# Designing a nanobody against a DUF3168 protein

The target is a DUF3168 domain-containing protein from Pseudomonadota.

Target sequence: MTIHATVTAALSAVLANTWAVELPADPTWPALVFDVDSTPETGWVLGAGYDQHVVAVVILARERTEIATLRPQIEAALQAIPGYMADEEHGDADYADDPSVYAYFMNFRIRTPH

Starting nanobody, numbered sequentially rather than by an antibody scheme: EVQLVESGGGLVQPGRSLTLSCAASGSTSINYIMGWYRQAPGKQRELVAAIEGGSTEYADSVKGRFTISRDNAKNSIYLQMNSLRPEDTALYYCARISRPGYVPTYWGQGTQVTVSS

The predicted pose of the binder on its target:
């Protein structure tokens, strides 16, 4: 299973309303949107035999309490993925399309063999 | 913690040019989008230009007049604004944008651009 498929499954188990990269037209809340940015590790002839992935997740919700509930569930789901290395940056974000919707971003680092 | 500091704003006559700078400090080397937003009095903040790697995107109202660029060695982005019009008058913000959902995650303090005839 690809890292993208693994992350999709993990986040969808937390919240079914989960989207890759772009939200749908007329989104509903709460929602998760995520992206995976992958780079090869350096140091070997054709690469390190591993890829590094940064998984960026944004939680969007009408209530801050919904974000507070989802945060630890997302953390647990991504930390359980084989190759999990670290949590990275997280914090409040802005959803410009609707100022009544709160946004929170969370980044994770995961490493997988080729 | 990421800090973004804008500079280069000022008062200019219509038809003139101005270059804005945004220096990023603090840390992470995660791939992300950088952009310029602006907010005119009484209006919502709007995206003006964005850059990710070598790819750029512009609001229709500034295409052909504004150019966003990046200098990775200085950890900075720039907005070259040519053929300025009074309607370009706004507080200009540098922002870091999270790719999923294209949500701004960090903002600068803003730099004022005033185009006055």
């Amino acid at each position: 299973m690809t890292i993208h498929a693994t992350v999709t499954a993990a986040l969808s188990a937390v919240l079914a309303n989960t989207w890759a990269v772009e939200l749908p037209a007329d989104p509903t809340w709460p929602a998760l949107v995520f992206d995976v940015d992958s780079t090869p590790e350096t140091g070997w002839v054709l690469g390190a035999g591993y890829d590094q992935h940064v998984v960026a997740v944004v939680i969007l919700a009408r209530e801050r309490t919904e974000i507070a509930t989802l945060r630890p569930q997302i953390e647990a789901a991504l930390q359980a993925i084989p190759g999990y290395m670290a949590d990275e940056e997280h914090g409040d974000a802005d959803y410009a399309d609707d100022p009544s919707v709160y946004a929170y971003f969370m980044n994770f680092r995961i490493r997988t063999p080729h | 913690e990421v800090q973004l500091v804008e500079s280069g704003g000022g008062l200019v006559q219509p038809g003139r040019s101005l270059t804005l700078s945004c220096a990023a400090s603090g840390s992470t080397s995660i791939n992300y989008i950088m952009g310029w937003y602006r907010q005119a009095p009484g209006k919502q903040r709007e995206l003006v230009a964005a850059i990710e790697g070598g790819s750029t995107e512009y609001a229709d109202s500034v295409k052909g007049r504004f150019t966003i660029s990046r200098d990775n060695a200085k950890n900075s982005i720039y907005l070259q604004m040519n053929s300025l019009r009074p309607e370009d008058t706004a507080l200009y913000y540098c922002a870091r944008i999270s790719r999923p959902g294209y949500v701004p995650t960090y903002w600068g303090q803003g730099t004022q651009v005033t185009v006055s005839s």

All structures and binding outcomes here are computed predictions, not measurements.

## The CDR3 loop

The first mutant carries P100→L. In the starting design, our initial parent, P100 nestles against target V33, F34, D35, A56 and V58. After this substitution, how well does the nanobody bind?

Result: Far less well, by prediction. No reliable binding pose emerges, and the parent stays. Leucine probably needs more room than this snug site offers.

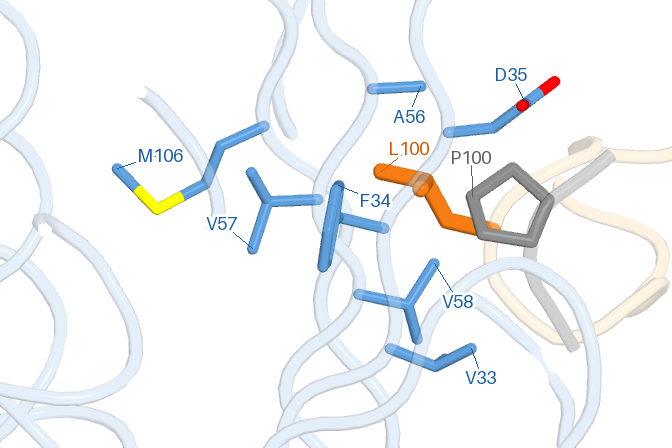
P100→L, with the old side chain gray, the new one orange, and target residues including V33, F34 and V58 blue. Here and below, any dashes link polar atoms that lie close in one sampled model; the text counts only contacts that most of the models share.

P104→K replaces a proline whose backbone hydrogen-bonds to the backbone of target D94. Can you say whether the mutant attaches better than the parent?

Result: No, it is predicted to attach far less well and cannot be placed with confidence. Lysine could make the same backbone bond, so that contact alone does not explain the loss.

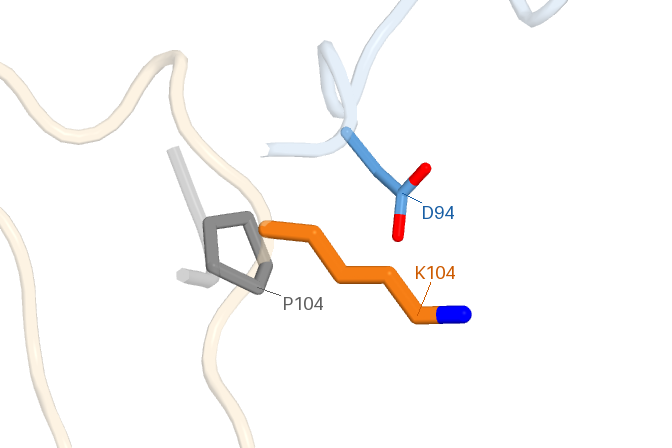
P104→K beside target D94.

Y106→N exchanges a tyrosine resting on target F105 for a smaller, polar residue. Would this mutant bind less well than the parent?

Result: No, it is expected to bind better, and it becomes the parent. N106 gives up the F105 contact and hydrogen-bonds to target E89. An amide offered to this carboxylate seems worth more than the aromatic packing.

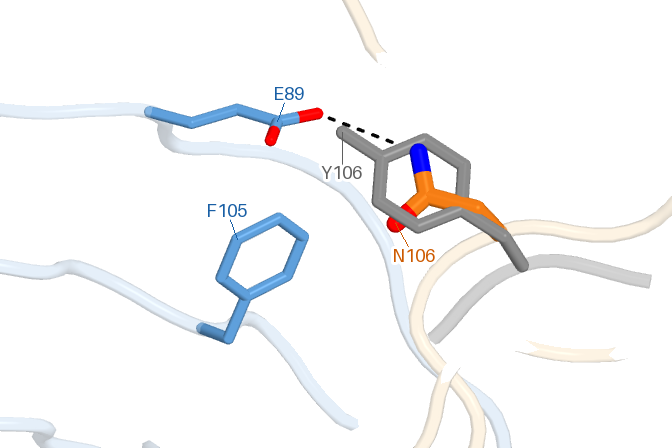
Y106→N with target E89 and F105.

R96→Q puts a neutral residue in place of an arginine that forms a salt bridge with target E89. How well does the nanobody bind afterward?

Result: Predicted binding is much weaker, with no dependable pose. Glutamine is shorter and uncharged, which suggests that the reach and charge of arginine matter here.

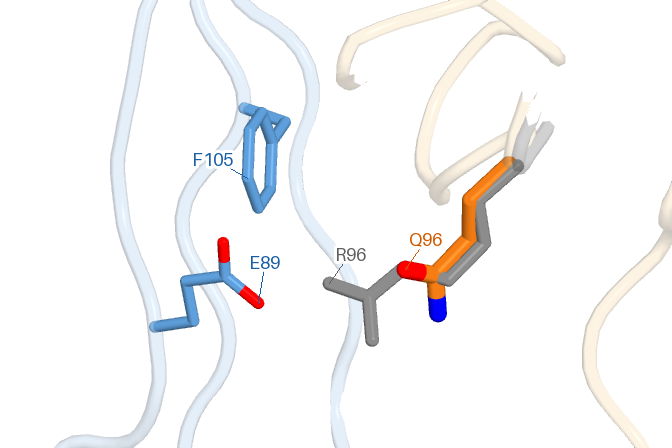
R96→Q near target E89 and F105.

R99→N changes another arginine, this one salt-bridged to target D35. Does the mutant attach better than the parent?

Result: No, its computed attachment is far poorer, and its placement is uncertain. A short, neutral amide apparently cannot stand in for the positive partner of D35.

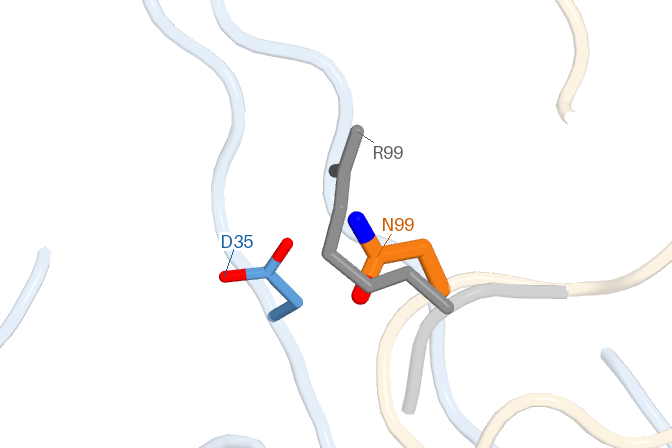
R99→N next to target D35.

## CDR1 and position 106

T28→D, S29→A and Y32→P arrive together in CDR1. In the parent, T28 grazes target E88, S29 has no lasting contact, and Y32 hydrogen-bonds to target N107. Would this mutant bind less well?

Result: Yes, far less well in the prediction, which finds no convincing pose. Proline may distort the loop, or aspartate may repel E88, but neither effect is isolated.

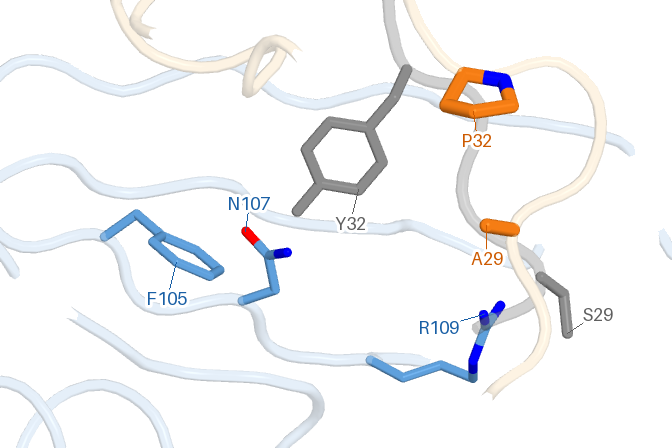
Y32→P and S29→A with target F105, N107 and R109.

Now consider T28→I, I30→S and N106→Y. T28 brushes target E88, I30 lies against target V54, E88 and N107, and N106 hydrogen-bonds to target E89. How well does this combination bind?

Result: It is predicted to bind less well than the parent. Neither I28 nor S30 holds a steady contact, and Y106 returns to target F105. That reverses an earlier gain, and losing the I30 packing may add to the cost.

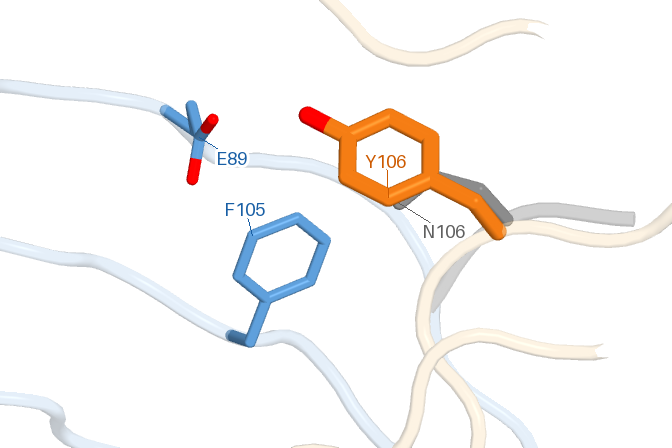
N106→Y with target E89 and F105.

## The CDR3 tip and its neighbors

G101→A adds a methyl group to a residue whose backbone hydrogen-bonds to that of target V21. Can you say whether the nanobody attaches better than before?

Result: Yes, it is modelled to attach better, and A101 joins N106 in the parent. Alanine keeps the backbone bond and meets target V33, plausibly filling a small hydrophobic gap. Nearby, binder R99 gains packing against target D35, and Y102 packs against and hydrogen-bonds to target E22, while I30 leaves target V54.

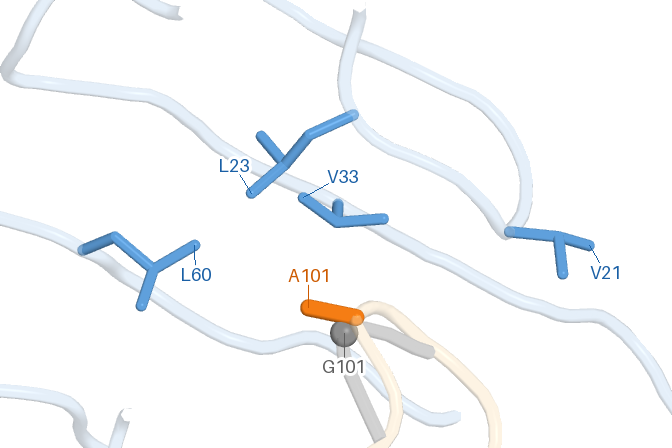
G101→A among target V21, L23, V33 and L60.

P100→L is tried on this new parent, where the proline still sits against target V33, F34, D35, A56 and V58. Would the mutant bind less well?

Result: Yes, predicted binding falls steeply, again without a trustworthy pose. Having alanine next door does not appear to make room for leucine.

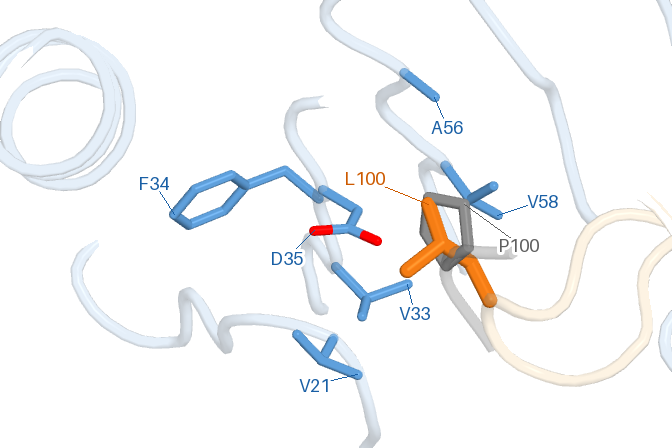
P100→L with target V21, V33, F34, D35, A56 and V58.

A101→R puts a long, charged side chain where alanine touches target V33 and bonds to the backbone of target V21. How well does the nanobody bind now?

Result: Far less well, according to the computation, and no clear pose is found. A hydrophobic recess that suits a methyl group probably cannot accommodate arginine's bulk or charge.

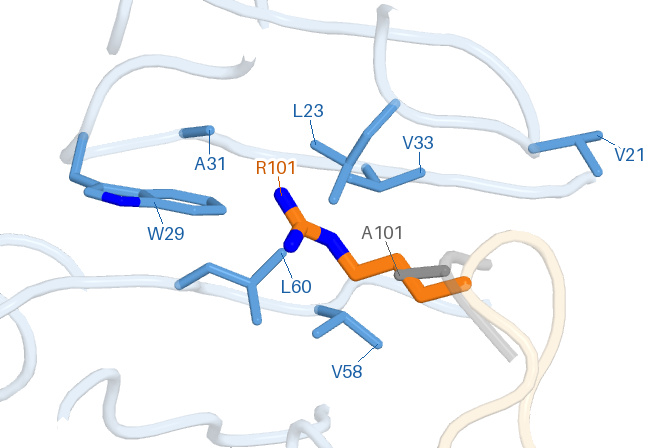
A101→R amid target residues including V21, L23, V33 and L60.

R99→E reverses the charge of the arginine that leans on target D35 and forms a salt bridge with it. Does this mutant attach better than the parent?

Result: No, it is expected to attach much less well and has no settled pose. Glutamate likely repels D35. Since neutral asparagine also fares badly, simply losing the salt bridge may be enough.

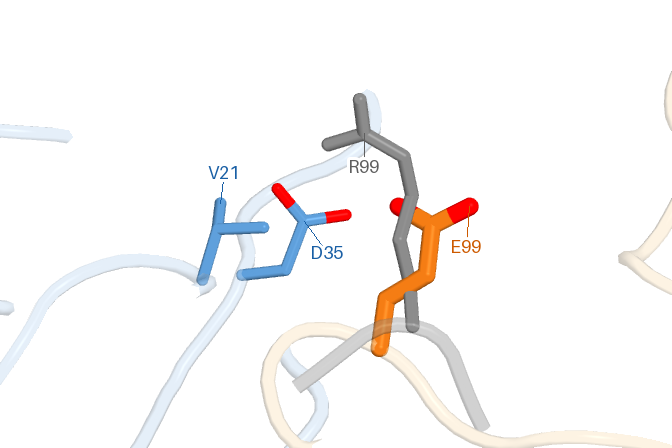
R99→E beside target V21 and D35.

N31→Y, R99→N and N106→S span CDR1 and CDR3. N31 lightly touches target D37, R99 pairs with target D35, and N106 bonds to target E89. Would this mutant bind less well than the parent?

Result: Yes, the predicted loss is large, and the complex cannot be modelled confidently. R99→N alone does similar damage on an earlier parent, so we learn little about the other two substitutions.

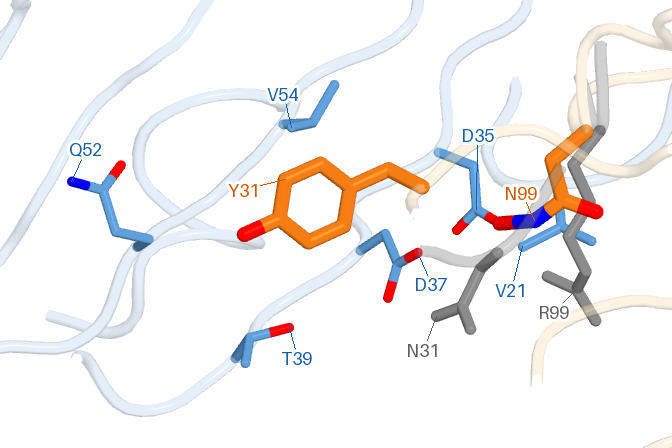
N31→Y and R99→N with target residues including D35, D37 and V54.

S98→Q, P100→A and P104→V all fall within CDR3. S98 skims target A56 and V58, P100 fills its site around target V33 and F34, and P104 rests on target D94 and bonds to its backbone. After these substitutions, how well does the nanobody bind?

Result: Far better, by prediction, and all three pass into the parent. Q98 hydrogen-bonds to target N107, A100 retains packing on V33 and F34 only, and V104 keeps the backbone bond to D94. The new hydrogen bond may help, as may freeing the loop of two prolines, but no single substitution can be credited.

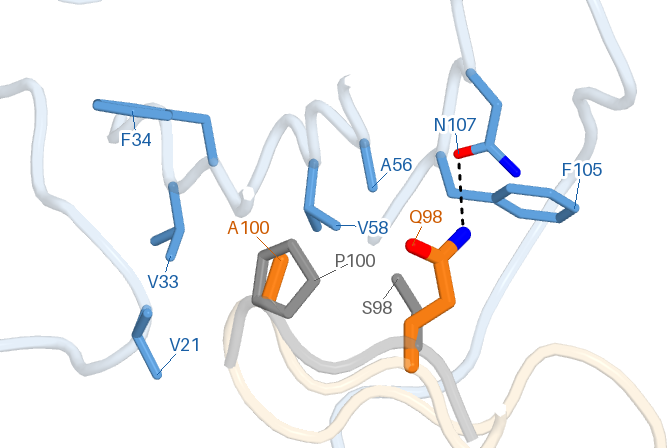
P100→A and S98→Q with target residues including V33, F34 and N107.

A101→L, Y102→I and V103→L alter consecutive residues. A101 contacts target V21 and V33, Y102 bonds to target E22, and V103 sits against target V58, A93 and Y95. Can you say whether this mutant attaches better?

Result: No, modelled attachment is far weaker, with no credible pose. The leucines may overfill their sites, and isoleucine lacks tyrosine's hydroxyl, though these effects cannot be separated.

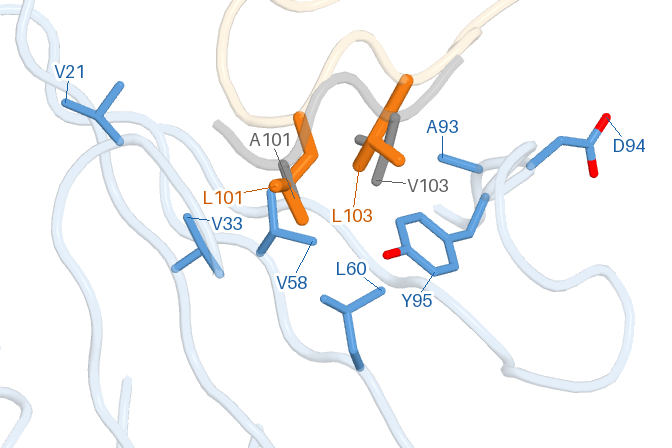
V103→L and A101→L with target residues including V33, V58 and Y95.

## Contacts across both loops

Y32→T shortens the CDR1 residue that hydrogen-bonds to target N107. Would this mutant bind less well than the parent?

Result: No, it is predicted to bind about as well, and the parent keeps Y32. T32 makes no steady contact, so the tyrosine's bond seems dispensable, perhaps because binder Q98 also engages N107.

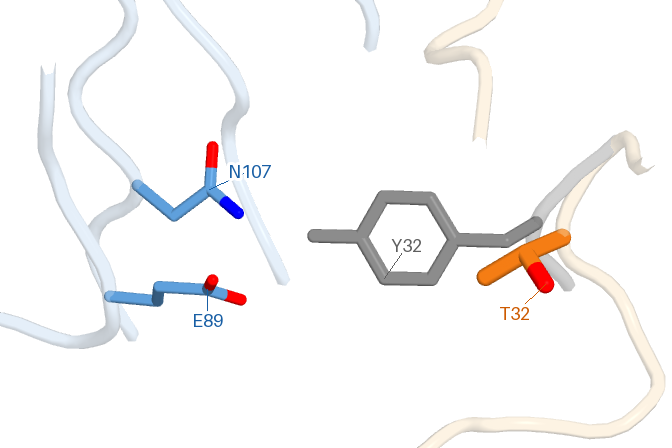
Y32→T near target E89 and N107.

T28→I comes with A100→P and A101→G. T28 has no lasting contact, A100 touches target V33 and F34, and A101 contacts target V21 and V33. How well does this mutant bind?

Result: Less well than the parent, the prediction says. I28 makes no stable contact, and G101 only grazes the target, without its backbone bond to V21. Binder Y102 loses target E22, and R99 loses its packing on target D35. P100 adds contacts with target D35 and A56, and binder V103 with target A103, but these apparently do not compensate for the loosened tip.

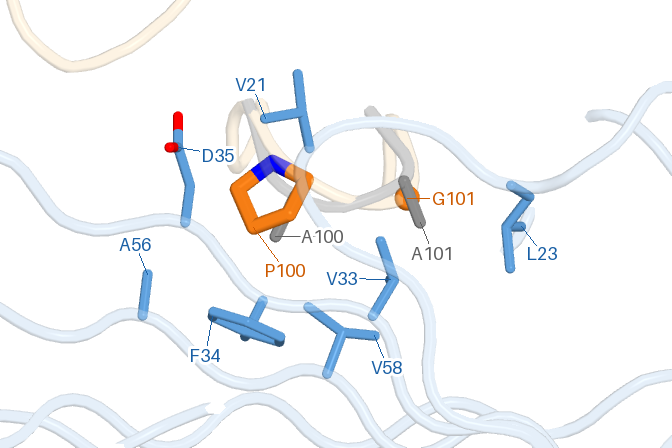
A100→P and A101→G with target residues including V21, V33 and F34.

Q98→R, Y102→T and V104→Y replace residues that hydrogen-bond to target N107, E22 and the D94 backbone, respectively. Does the nanobody attach better than before?

Result: No, it is computed to attach far less well, despite many new contacts. R98 forms salt bridges with target D35 and D37, T102 bonds to the backbone of target A96, and Y104 keeps its bond while packing against D94 and A96. Binder A100 also engages D35, but R99 loses its salt bridge there. R98 may be displacing R99 from its partner, although any of the three substitutions could contribute.

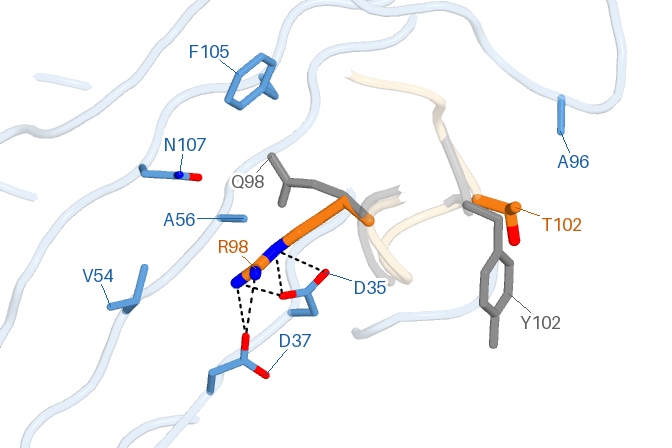
Q98→R and Y102→T with target residues including D35, D37, A96 and N107.

A101→G, on its own, removes the methyl group touching target V33 from the residue that bonds to target V21. Would this mutant bind less well than the parent?

Result: No, predicted binding is about the same, and A101 stays. Glycine keeps the backbone bond, although binder R99 loses its packing on target D35 and Y102 loses target E22. The methyl group seems to matter less here than earlier, possibly because position 100 is no longer proline.

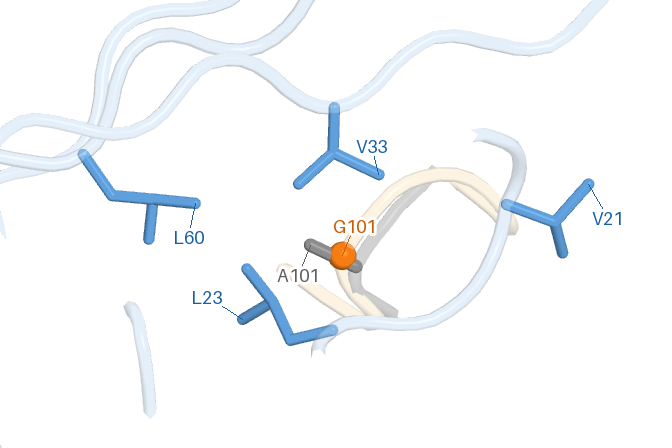
A101→G among target V21, L23, V33 and L60.

T105→M lengthens a side chain that lies against target F105. After this substitution, how well does the nanobody bind?

Result: About as well as before, by prediction, so the parent is unchanged. M105 still rests on F105, while binder Q98 gains contact with target A56 and Y102 loses target E22. Either side chain appears able to cover the aromatic ring.

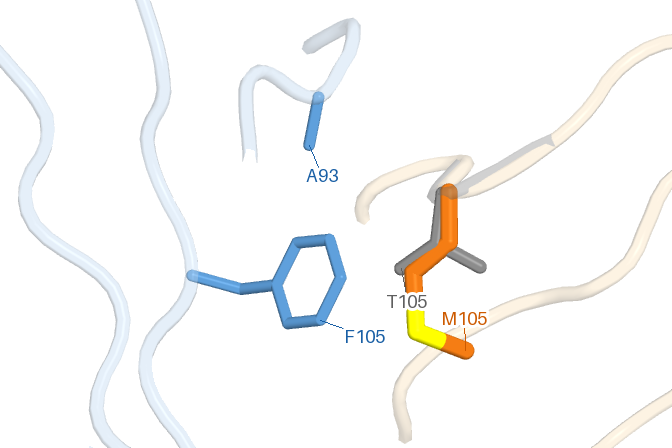
T105→M beside target A93 and F105.

## The whole interface

The best design carries S98→Q, P100→A, G101→A, P104→V and Y106→N. It is predicted to bind far better than the starting nanobody, with a confidently modelled interface.

Final sequence: EVQLVESGGGLVQPGRSLTLSCAASGSTSINYIMGWYRQAPGKQRELVAAIEGGSTEYADSVKGRFTISRDNAKNSIYLQMNSLRPEDTALYYCARIQRAAYVVTNWGQGTQVTVSS

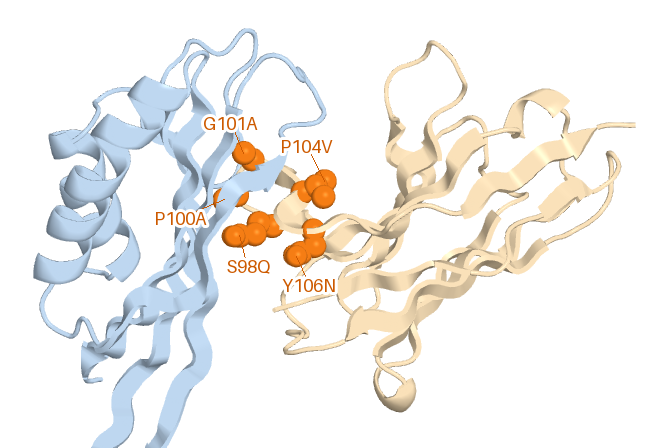
The final complex, with the target pale blue, the binder pale orange and the side chains that differ from the start as orange spheres.

The predictions favor a CDR3 that answers the target's acidic residues with well-placed partners. Keep R96 for target E89 and R99 for target D35, since every replacement tried carries a large predicted cost. Amides suit the neighboring sites: N106 bonds to target E89, and Q98, favored as part of a combination, bonds to target N107.

At the hydrophobic patch around target V33, the predictions favor small side chains, with alanine at binder position 100 and alanine or, in the final setting, glycine at 101. The best design also keeps V103 against target V58, A93 and Y95, along with backbone bonds from positions 101 and 104 to target V21 and D94. Positions 32 and 105 appear more forgiving.

The predictions argue against bulky residues at 100 or 101, lysine at 104, and combinations that pull R99 away from target D35, even when they add contacts elsewhere.